Side-chain variants of a nanobody against a bacterial CsbD-like protein

This site on a bacterial CsbD-like domain-containing protein posed a problem of mixed chemistry. Its helices and adjoining loops placed acidic, basic and amide side chains beside leucine and aromatic rings, so a binder had to cover nonpolar surface while accommodating polar groups close by.

Target sequence: MNKDIFQGKWKQLKGEIKQRWADLTDDDIMGIEGKSDKLAGILQEKYGYSREQAEEEVDQFLDLYADESKEKR

Starting nanobody (VHH) sequence: EVQVVESGGGLVQPGGSLRLSCAASGFSSSYRIFGIAWYRQAPGNQHERVAIIYLGGLILYRDSVKGRFTISRDNAKNTGYLQMNSLKSEDTAVYYCATHLVPPRVISNMQEYWGQGTQVTVSS

Predicted complex (target, then binder):
Amino acid sequence: MNKDIFQGKWKQLKGEIKQRWADLTDDDIMGIEGKSDKLAGILQEKYGYSREQAEEEVDQFLDLYADESKEKR
Amino acid sequence: EVQVVESGGGLVQPGGSLRLSCAASGFSSSYRIFGIAWYRQAPGNQHERVAIIYLGGLILYRDSVKGRFTISRDNAKNTGYLQMNSLKSEDTAVYYCATHLVPPRVISNMQEYWGQGTQVTVSS
């Protein structure tokens, strides 16, 4: 689910990734090539995240993009 | 303590307009509000996102509100807005603002804070 959204929306997401993670360079962003696992790897390298934390951050970022219903109140 | 406060709800006739505000406070200026989203919930239904505006300027709308609702933000005031025009009875719901804060340090996860909601009622 999130991987499909990431690839399909990559052009839109590039700018927001740079705003979310201000330490990423333009070269870092281009190296992601629309692949969420590469984003997670760059976050580990540049931000010192564990792999689990990087994957969680990427999933959280993509959940903001997805149009999801929340549980009932 | 982080607070998110919605305002601007009310009772309006079909075709009318309302402007909602979402004010976030209680965090240092080194935090950034990455995303401001408006959700709504009618009784018996799940929350549904109607609009989101990102720090980089990307805006997404639910299809049912496109052309009628406009989301915006004022980063200097940590405030988001939802201008709702051409309101329909189907828009009746409690509207919630959700904010997504990014701390300045790379180790901390993005944090989500919700307001208590503001009622919007569209009725003849």

All structures and effects on binding described here were computed rather than measured. Residues were numbered sequentially along each chain, not by an antibody scheme. Every mutation was made in the binder, whose three binding loops are called CDR1, CDR2 and CDR3.

1. Gly35→Ala added a methyl group at a CDR1 position that had no consistent contact with the target. Engineered into the starting design, the mutation tightened predicted binding and was carried forward. Ala35 only grazed target Leu64, while the binder's framework contacts with target Lys70 and a hydrogen bond from binder Tyr54 disappeared. These contacts did not explain the gain.

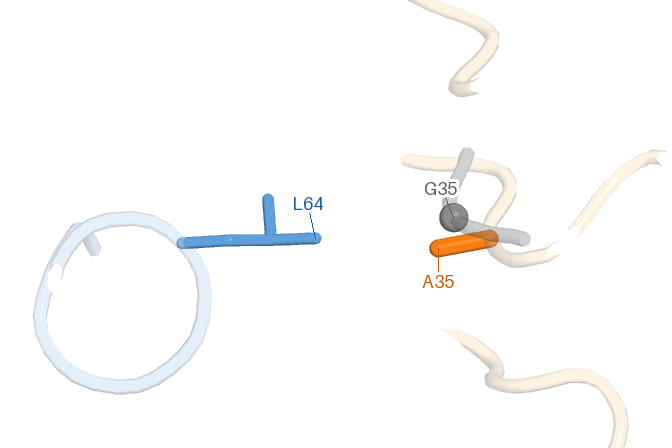
Gly35→Ala beside target Leu64, with the old side chain in gray, the new one in orange and the target in blue. In every panel, a dashed line is a polar contact in that particular model; the text goes by what most predictions agree on, which may be fewer bonds.

2. Phe34→Arg replaced a CDR1 ring that lay against target Glu16, Gln19, Arg20 and Phe61. It amounted to a large downgrade in predicted binding from the best design so far. The candidate could not be placed reliably on the target. Arginine probably lacked the ring's nonpolar fit and may have been repelled by target Arg20.

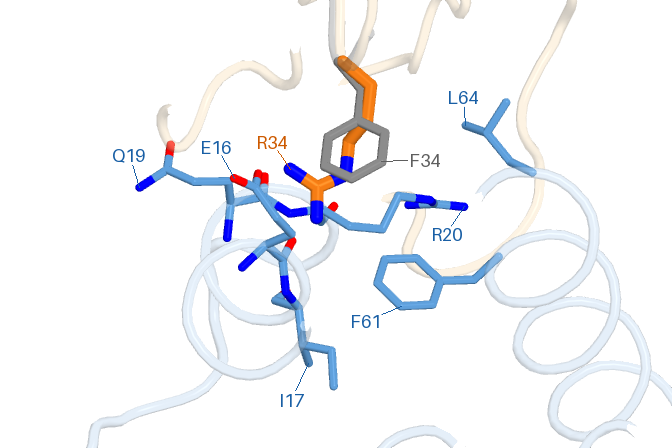
Phe34→Arg, overlaid on the earlier design's pose, with target Glu16, Gln19, Arg20, Phe61 and Leu64.

3. Phe34→Glu put a negative charge in place of the same ring, amid target Glu16, Gln19, Arg20 and Phe61. Predicted binding went down sharply. Again no dependable binding geometry emerged. The poor showing of both charges suggested that losing the aromatic packing mattered more than the sign of the charge.

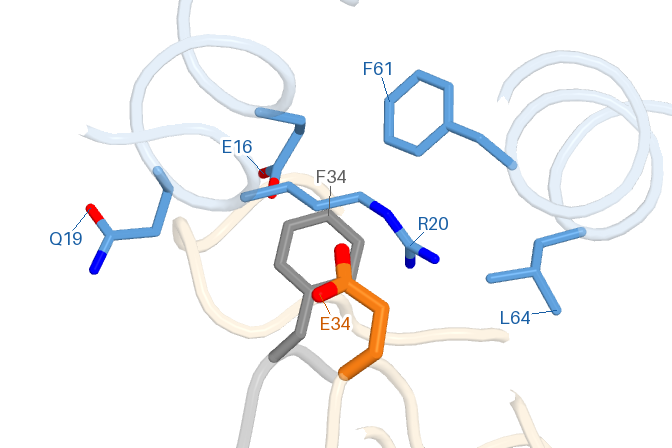
Phe34→Glu among target Glu16, Gln19, Arg20, Phe61 and Leu64.

4. Gly56→Tyr added a ring in CDR2, where the glycine backbone had hydrogen-bonded to target Glu16. The computed effect on binding was strongly unfavorable. The candidate's position on the target was uncertain. Tyrosine may have been too bulky, or unable to adopt the backbone shape that presented the hydrogen bond.

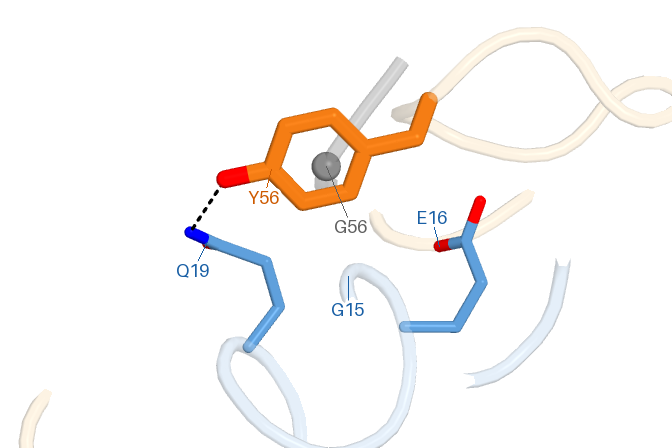
Gly56→Tyr near target Gly15, Glu16 and Gln19.

5. Leu58→His changed a CDR2 residue that touched target Glu16 and Tyr65 and bonded to Glu16 through its backbone. With histidine introduced, predicted affinity fell. His58 rested against target Gln12 instead, and binder Phe34 and Tyr54 shifted their packing from target Glu16 to Tyr65. The flat, polar ring apparently fitted this space less well than leucine.

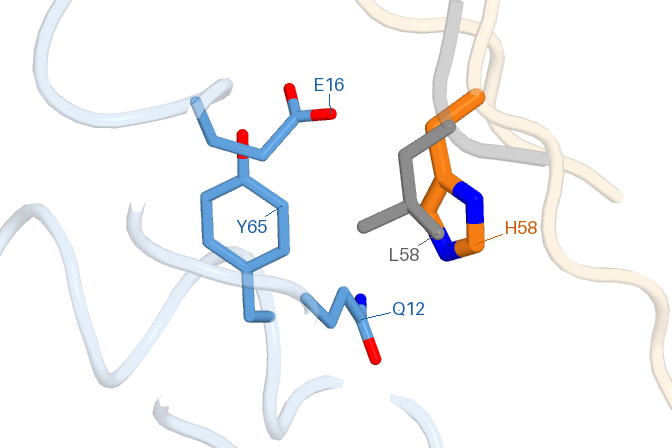
Leu58→His with target Gln12, Glu16 and Tyr65.

6. Asn109→Leu altered a CDR3 residue whose contact was a hydrogen bond from its backbone to target Glu57. Built into the best design so far, the mutation strengthened modelled binding and was kept alongside Ala35. Leu109 retained that bond and packed against target Glu56, Glu57 and Gln60, while the backbone of binder Met110 gained a bond to Gln60. Leucine probably covered the methylene groups of these polar side chains, which offer nonpolar surface below their tips.

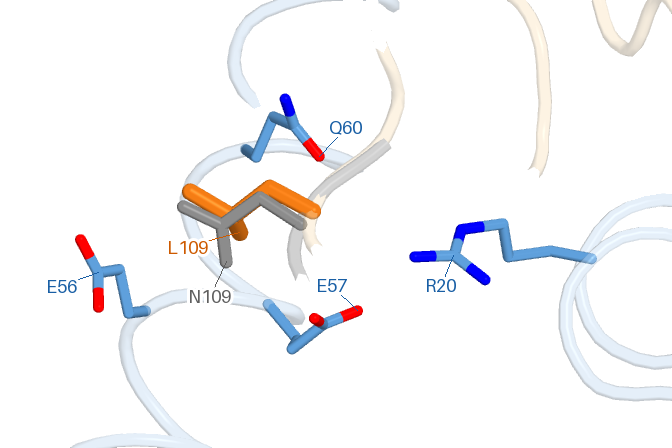
Asn109→Leu with target Arg20, Glu56, Glu57 and Gln60.

7. Leu55→Asp substituted a short acid for a CDR2 leucine that leaned on target Gln19. This was a major downgrade to predicted binding. No trustworthy arrangement of the complex was obtained. Plausible causes were lost packing and the approach of a negative charge to target Glu16.

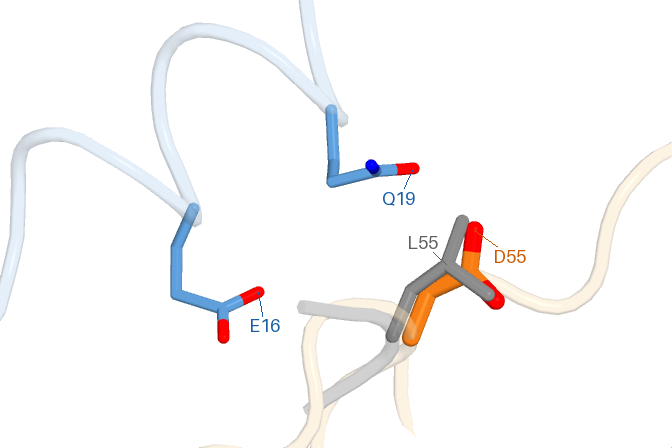
Leu55→Asp beside target Glu16 and Gln19.

8. Phe34→Asp removed the CDR1 ring, which in the current model contacted target Glu16, Gln19, Arg20, Phe61 and Leu64. Computed binding dropped steeply. The candidate's contacts could not be assigned with confidence. As with arginine and glutamate, a charged group seemed a poor substitute for a broad hydrophobic face.

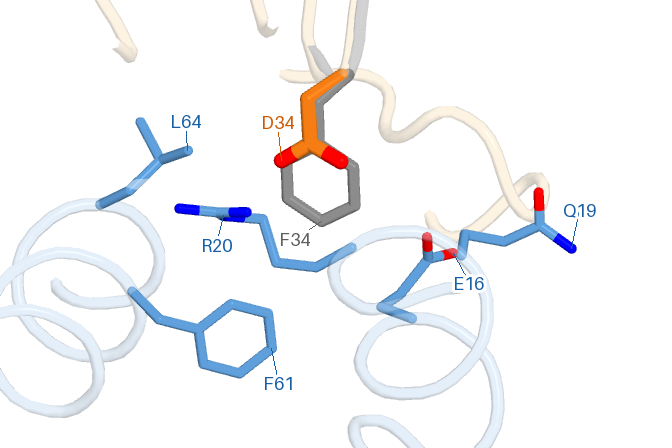
Phe34→Asp, overlaid on the earlier design's pose, with target Glu16, Gln19, Arg20, Phe61 and Leu64.

9. Val106→Gly deleted a CDR3 side chain that sat against target Tyr47 and Tyr49. The predicted effect on binding was favorable, and Gly106 joined Ala35 and Leu109 in the best design so far. Its backbone hydrogen-bonded to target Arg20, although binder Arg32 lost its bond to that residue. Binder Arg105 gained backbone bonds to target Ala22 and Tyr47 and contact with Asp23. Glycine's flexibility may have let the loop settle closer to the target.

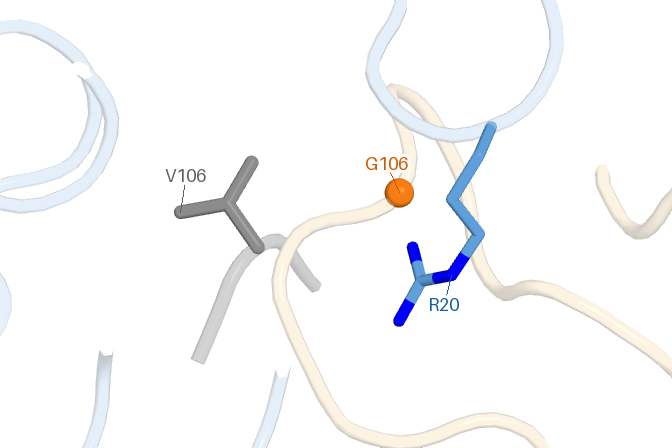
Val106→Gly near target Arg20, with the old binder overlaid on the new pose.

10. Leu58→Asn placed an amide where leucine had contacted target Gln12, Glu16 and Tyr65. With this mutation, expected affinity declined. Asn58 kept the backbone bond to target Glu16 and added hydrogen bonds to Glu16 and the Gln12 backbone, but no longer reached Tyr65. The new bonds, which must compete with water, apparently did not repay the loss of leucine's fit.

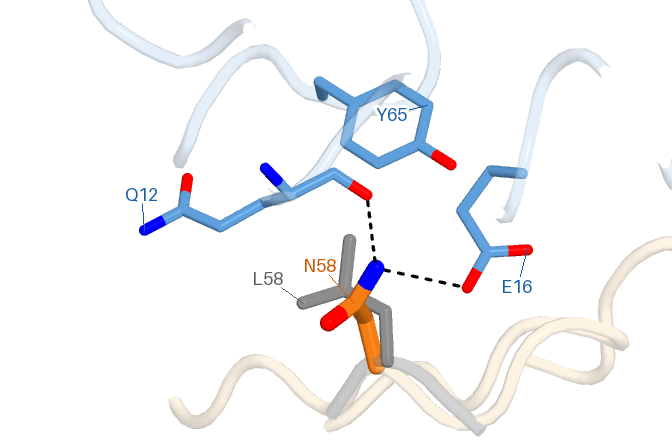
Leu58→Asn with target Gln12, Glu16 and Tyr65.

11. Leu58→Ile exchanged the same leucine, lying against target Gln12, Glu16 and Tyr65, for its isomer. Engineered into the best design so far, the mutation greatly loosened predicted binding. Ile58 kept the same partners and the backbone bond, while contacts elsewhere were both gained and lost, so the size of the drop had no clear explanation. Branching closer to the backbone may have strained the loop or worsened the fit.

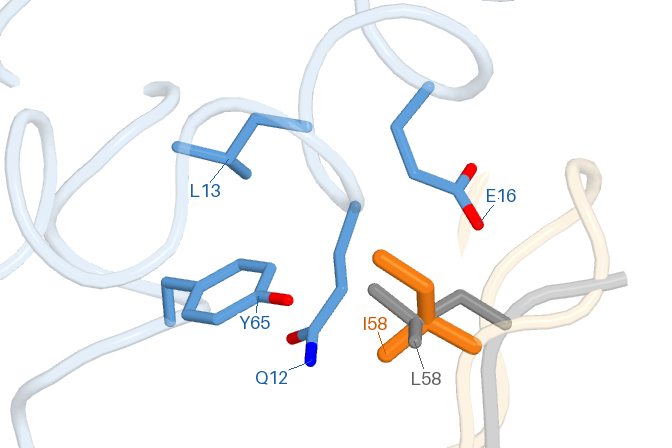
Leu58→Ile with target Gln12, Leu13, Glu16 and Tyr65.

12. Gly57→Lys added a long, basic side chain to a CDR2 residue whose backbone bonded to target Glu16. It represented a downgrade in modelled binding. Lys57 kept that bond but formed no salt bridge, and binder Arg105 lost its contacts with target Ala22 and Asp23. The local contacts did not account for the result, though a side chain here may have shifted how the binder sat.

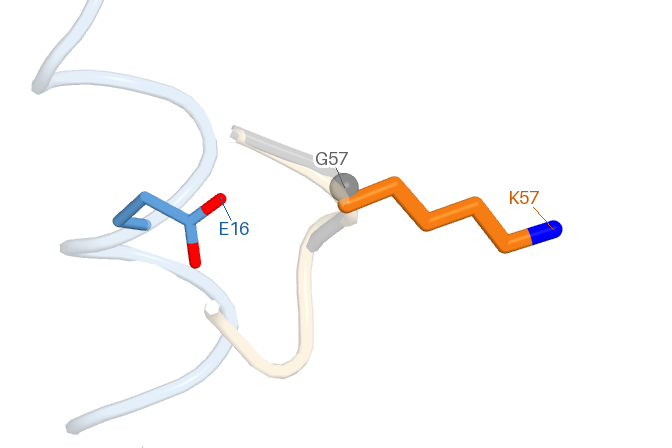
Gly57→Lys beside target Glu16.

13. Leu109→Glu introduced an acid where the CDR3 leucine covered target Glu56, Glu57 and Gln60. Predicted binding went down by a wide margin. Glu109 lost the packing and the backbone hydrogen bond, and its charge lay close to target Glu56 and Glu57. Repulsion probably compounded the loss of nonpolar contact.

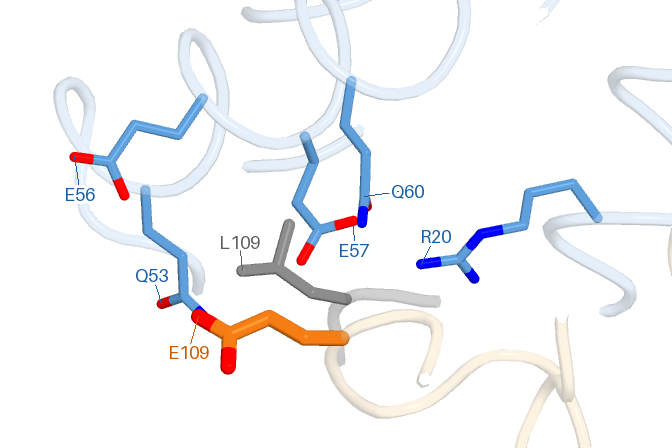
Leu109→Glu with target Arg20, Gln53, Glu56, Glu57 and Gln60.

14. Leu60→Tyr enlarged a CDR2 side chain that rested on target Tyr65. For computed binding, the change was highly unfavorable. Binder Tyr60 traded that packing for a hydrogen bond to target Gln12, and binder Ile52 lost contact with target Leu64. The larger ring probably could not occupy leucine's place without disturbing its neighbors.

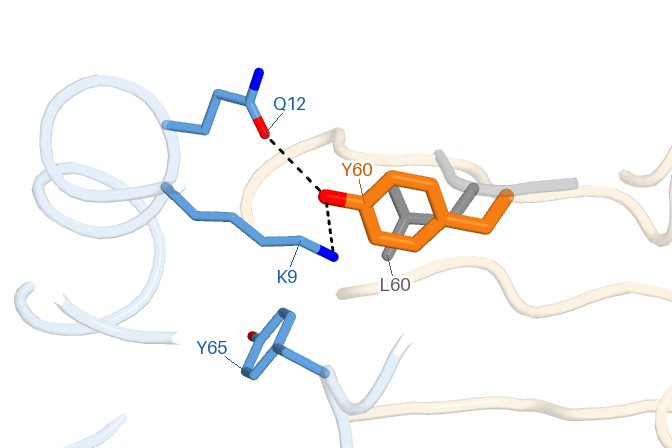
Leu60→Tyr near target Lys9, Gln12 and Tyr65.

15. Arg105→Ser shortened a CDR3 residue that formed a salt bridge with target Asp23 and backbone bonds to target Ala22 and Tyr47. With serine introduced, predicted affinity held roughly steady, and the mutation was not adopted. Ser105 only brushed target Tyr47. Binder Gly106 and Ile107 lost backbone bonds, although Ile107 gained packing against target Tyr49. The salt bridge was perhaps worth little in water, but the tolerance of the other losses was unexplained.

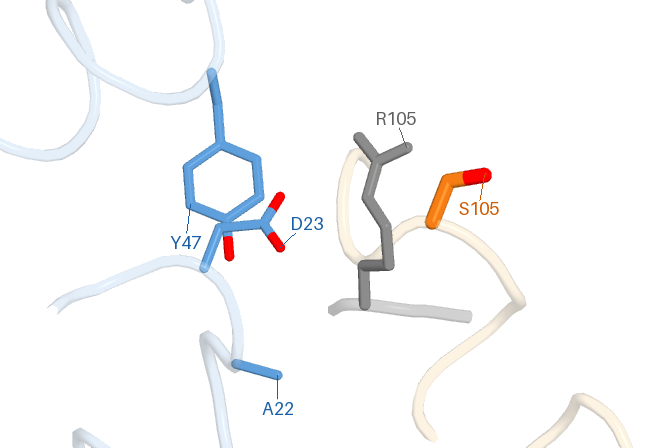
Arg105→Ser with target Ala22, Asp23 and Tyr47.

16. Phe34→Arg was made again, now in a binder carrying Gly106 and Leu109, where the ring still met target Glu16, Gln19, Arg20 and Phe61. In this background, the mutation severely weakened predicted binding. The model gave no reliable placement. The altered CDR3 apparently could not compensate for losing the ring.

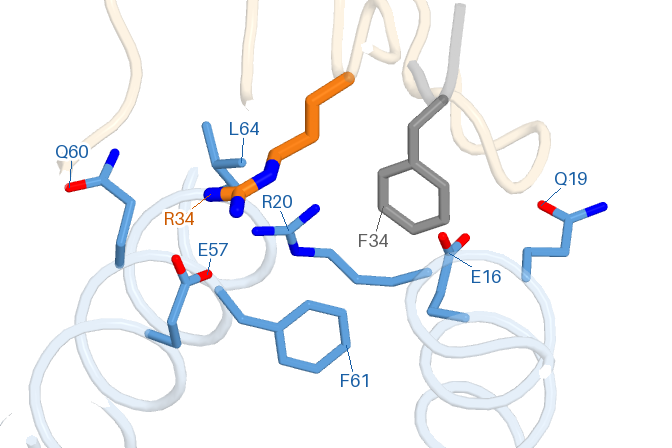
Phe34→Arg among target Glu16, Gln19, Arg20, Glu57, Gln60, Phe61 and Leu64.

17. Leu109→Gly removed the side chain lying across target Glu56, Glu57 and Gln60. The result was a downgrade to expected binding. Gly109 preserved the backbone bond to target Glu57 but none of the packing. This supported a contribution from the leucine side chain itself, and the milder penalty than with glutamate was consistent with the absence of charge repulsion.

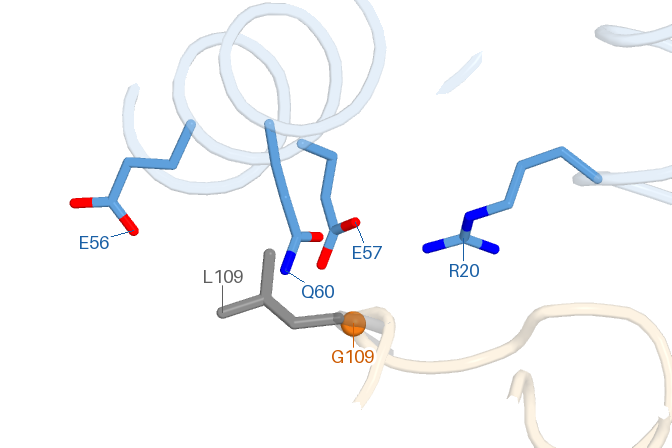
Leu109→Gly with target Arg20, Glu56, Glu57 and Gln60.

18. Leu58→Arg brought a positive charge to the position bordered by target Gln12, Glu16 and Tyr65. Modelled binding went down markedly. Arg58 hydrogen-bonded to target Gln12 and touched Glu16 without forming a salt bridge, but lost both the backbone bond to Glu16 and the Tyr65 contact. Together with histidine, asparagine and isoleucine, it suggested that this position depended on leucine's particular shape as well as its nonpolar character.

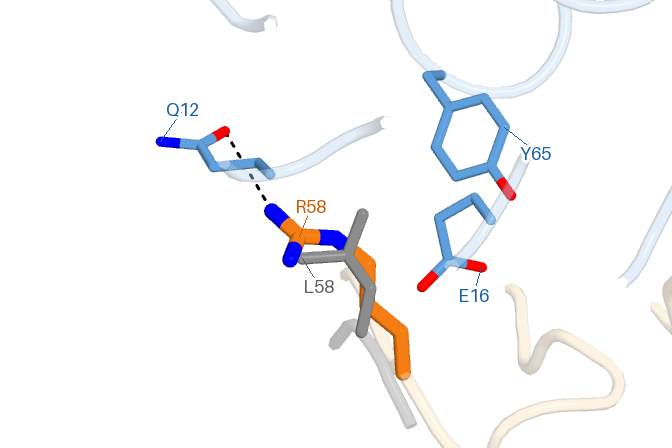
Leu58→Arg with target Gln12, Glu16 and Tyr65.

19. Arg105→Asn put a neutral amide in place of the arginine that paired with target Asp23 and bonded through its backbone to target Ala22 and Tyr47. There was essentially no predicted effect on binding, and arginine was retained. Like serine, Asn105 made only marginal contact with target Tyr47, and neighboring backbone bonds were lost. The arginine's contacts therefore seemed to provide little net benefit.

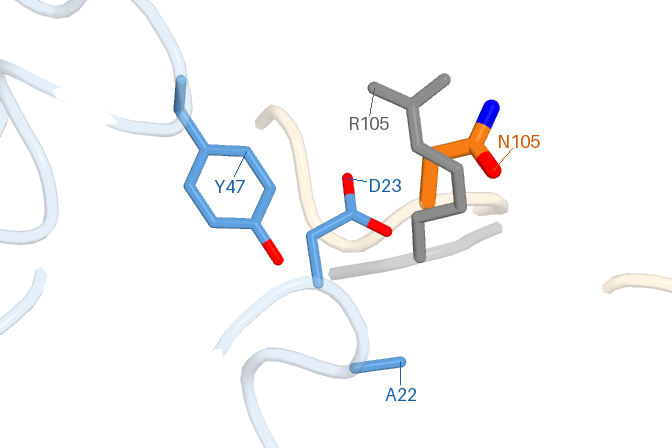
Arg105→Asn with target Ala22, Asp23 and Tyr47.

The best design overall was candidate 9, carrying Gly35→Ala/Val106→Gly/Asn109→Leu. It ranked far above the starting design in predicted binding, and its interface was modelled with moderate confidence.

Final sequence: EVQVVESGGGLVQPGGSLRLSCAASGFSSSYRIFAIAWYRQAPGNQHERVAIIYLGGLILYRDSVKGRFTISRDNAKNTGYLQMNSLKSEDTAVYYCATHLVPPRGISLMQEYWGQGTQVTVSS

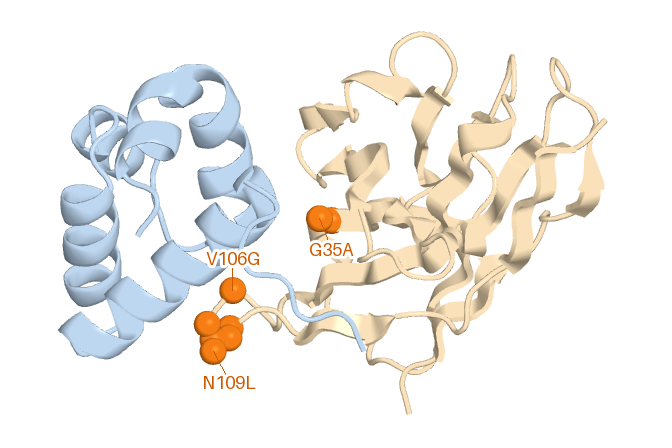
The final complex, with the target in pale blue, the binder in pale orange and the side chains that differ from the start as orange spheres.

The predictions favored a binder that laid well-fitted nonpolar side chains on the target's helices and met many of its polar groups with backbone. In CDR1, this meant the ring of Phe34 against target Glu16, Gln19, Arg20 and Phe61, with alanine preferred to glycine at position 35. In CDR2, it meant Leu55 against target Gln19, Leu58 and Leu60 against target Tyr65, and glycines at binder positions 56 and 57 presenting backbone to target Glu16. In CDR3, it meant a flexible Gly106 near target Arg20 and a hydrophobic Leu109 across target Glu56, Glu57 and Gln60. Binder position 105 accepted arginine, serine or asparagine about equally.

The predictions disfavored the charged residues tried at binder positions 34, 55, 58 and 109, large side chains in place of the CDR2 glycines, and changes of shape at positions 58 and 60, even one as small as Leu58→Ile. Wherever a candidate traded leucine's packing on target Tyr65 for a new side-chain hydrogen bond, they favored keeping the leucine.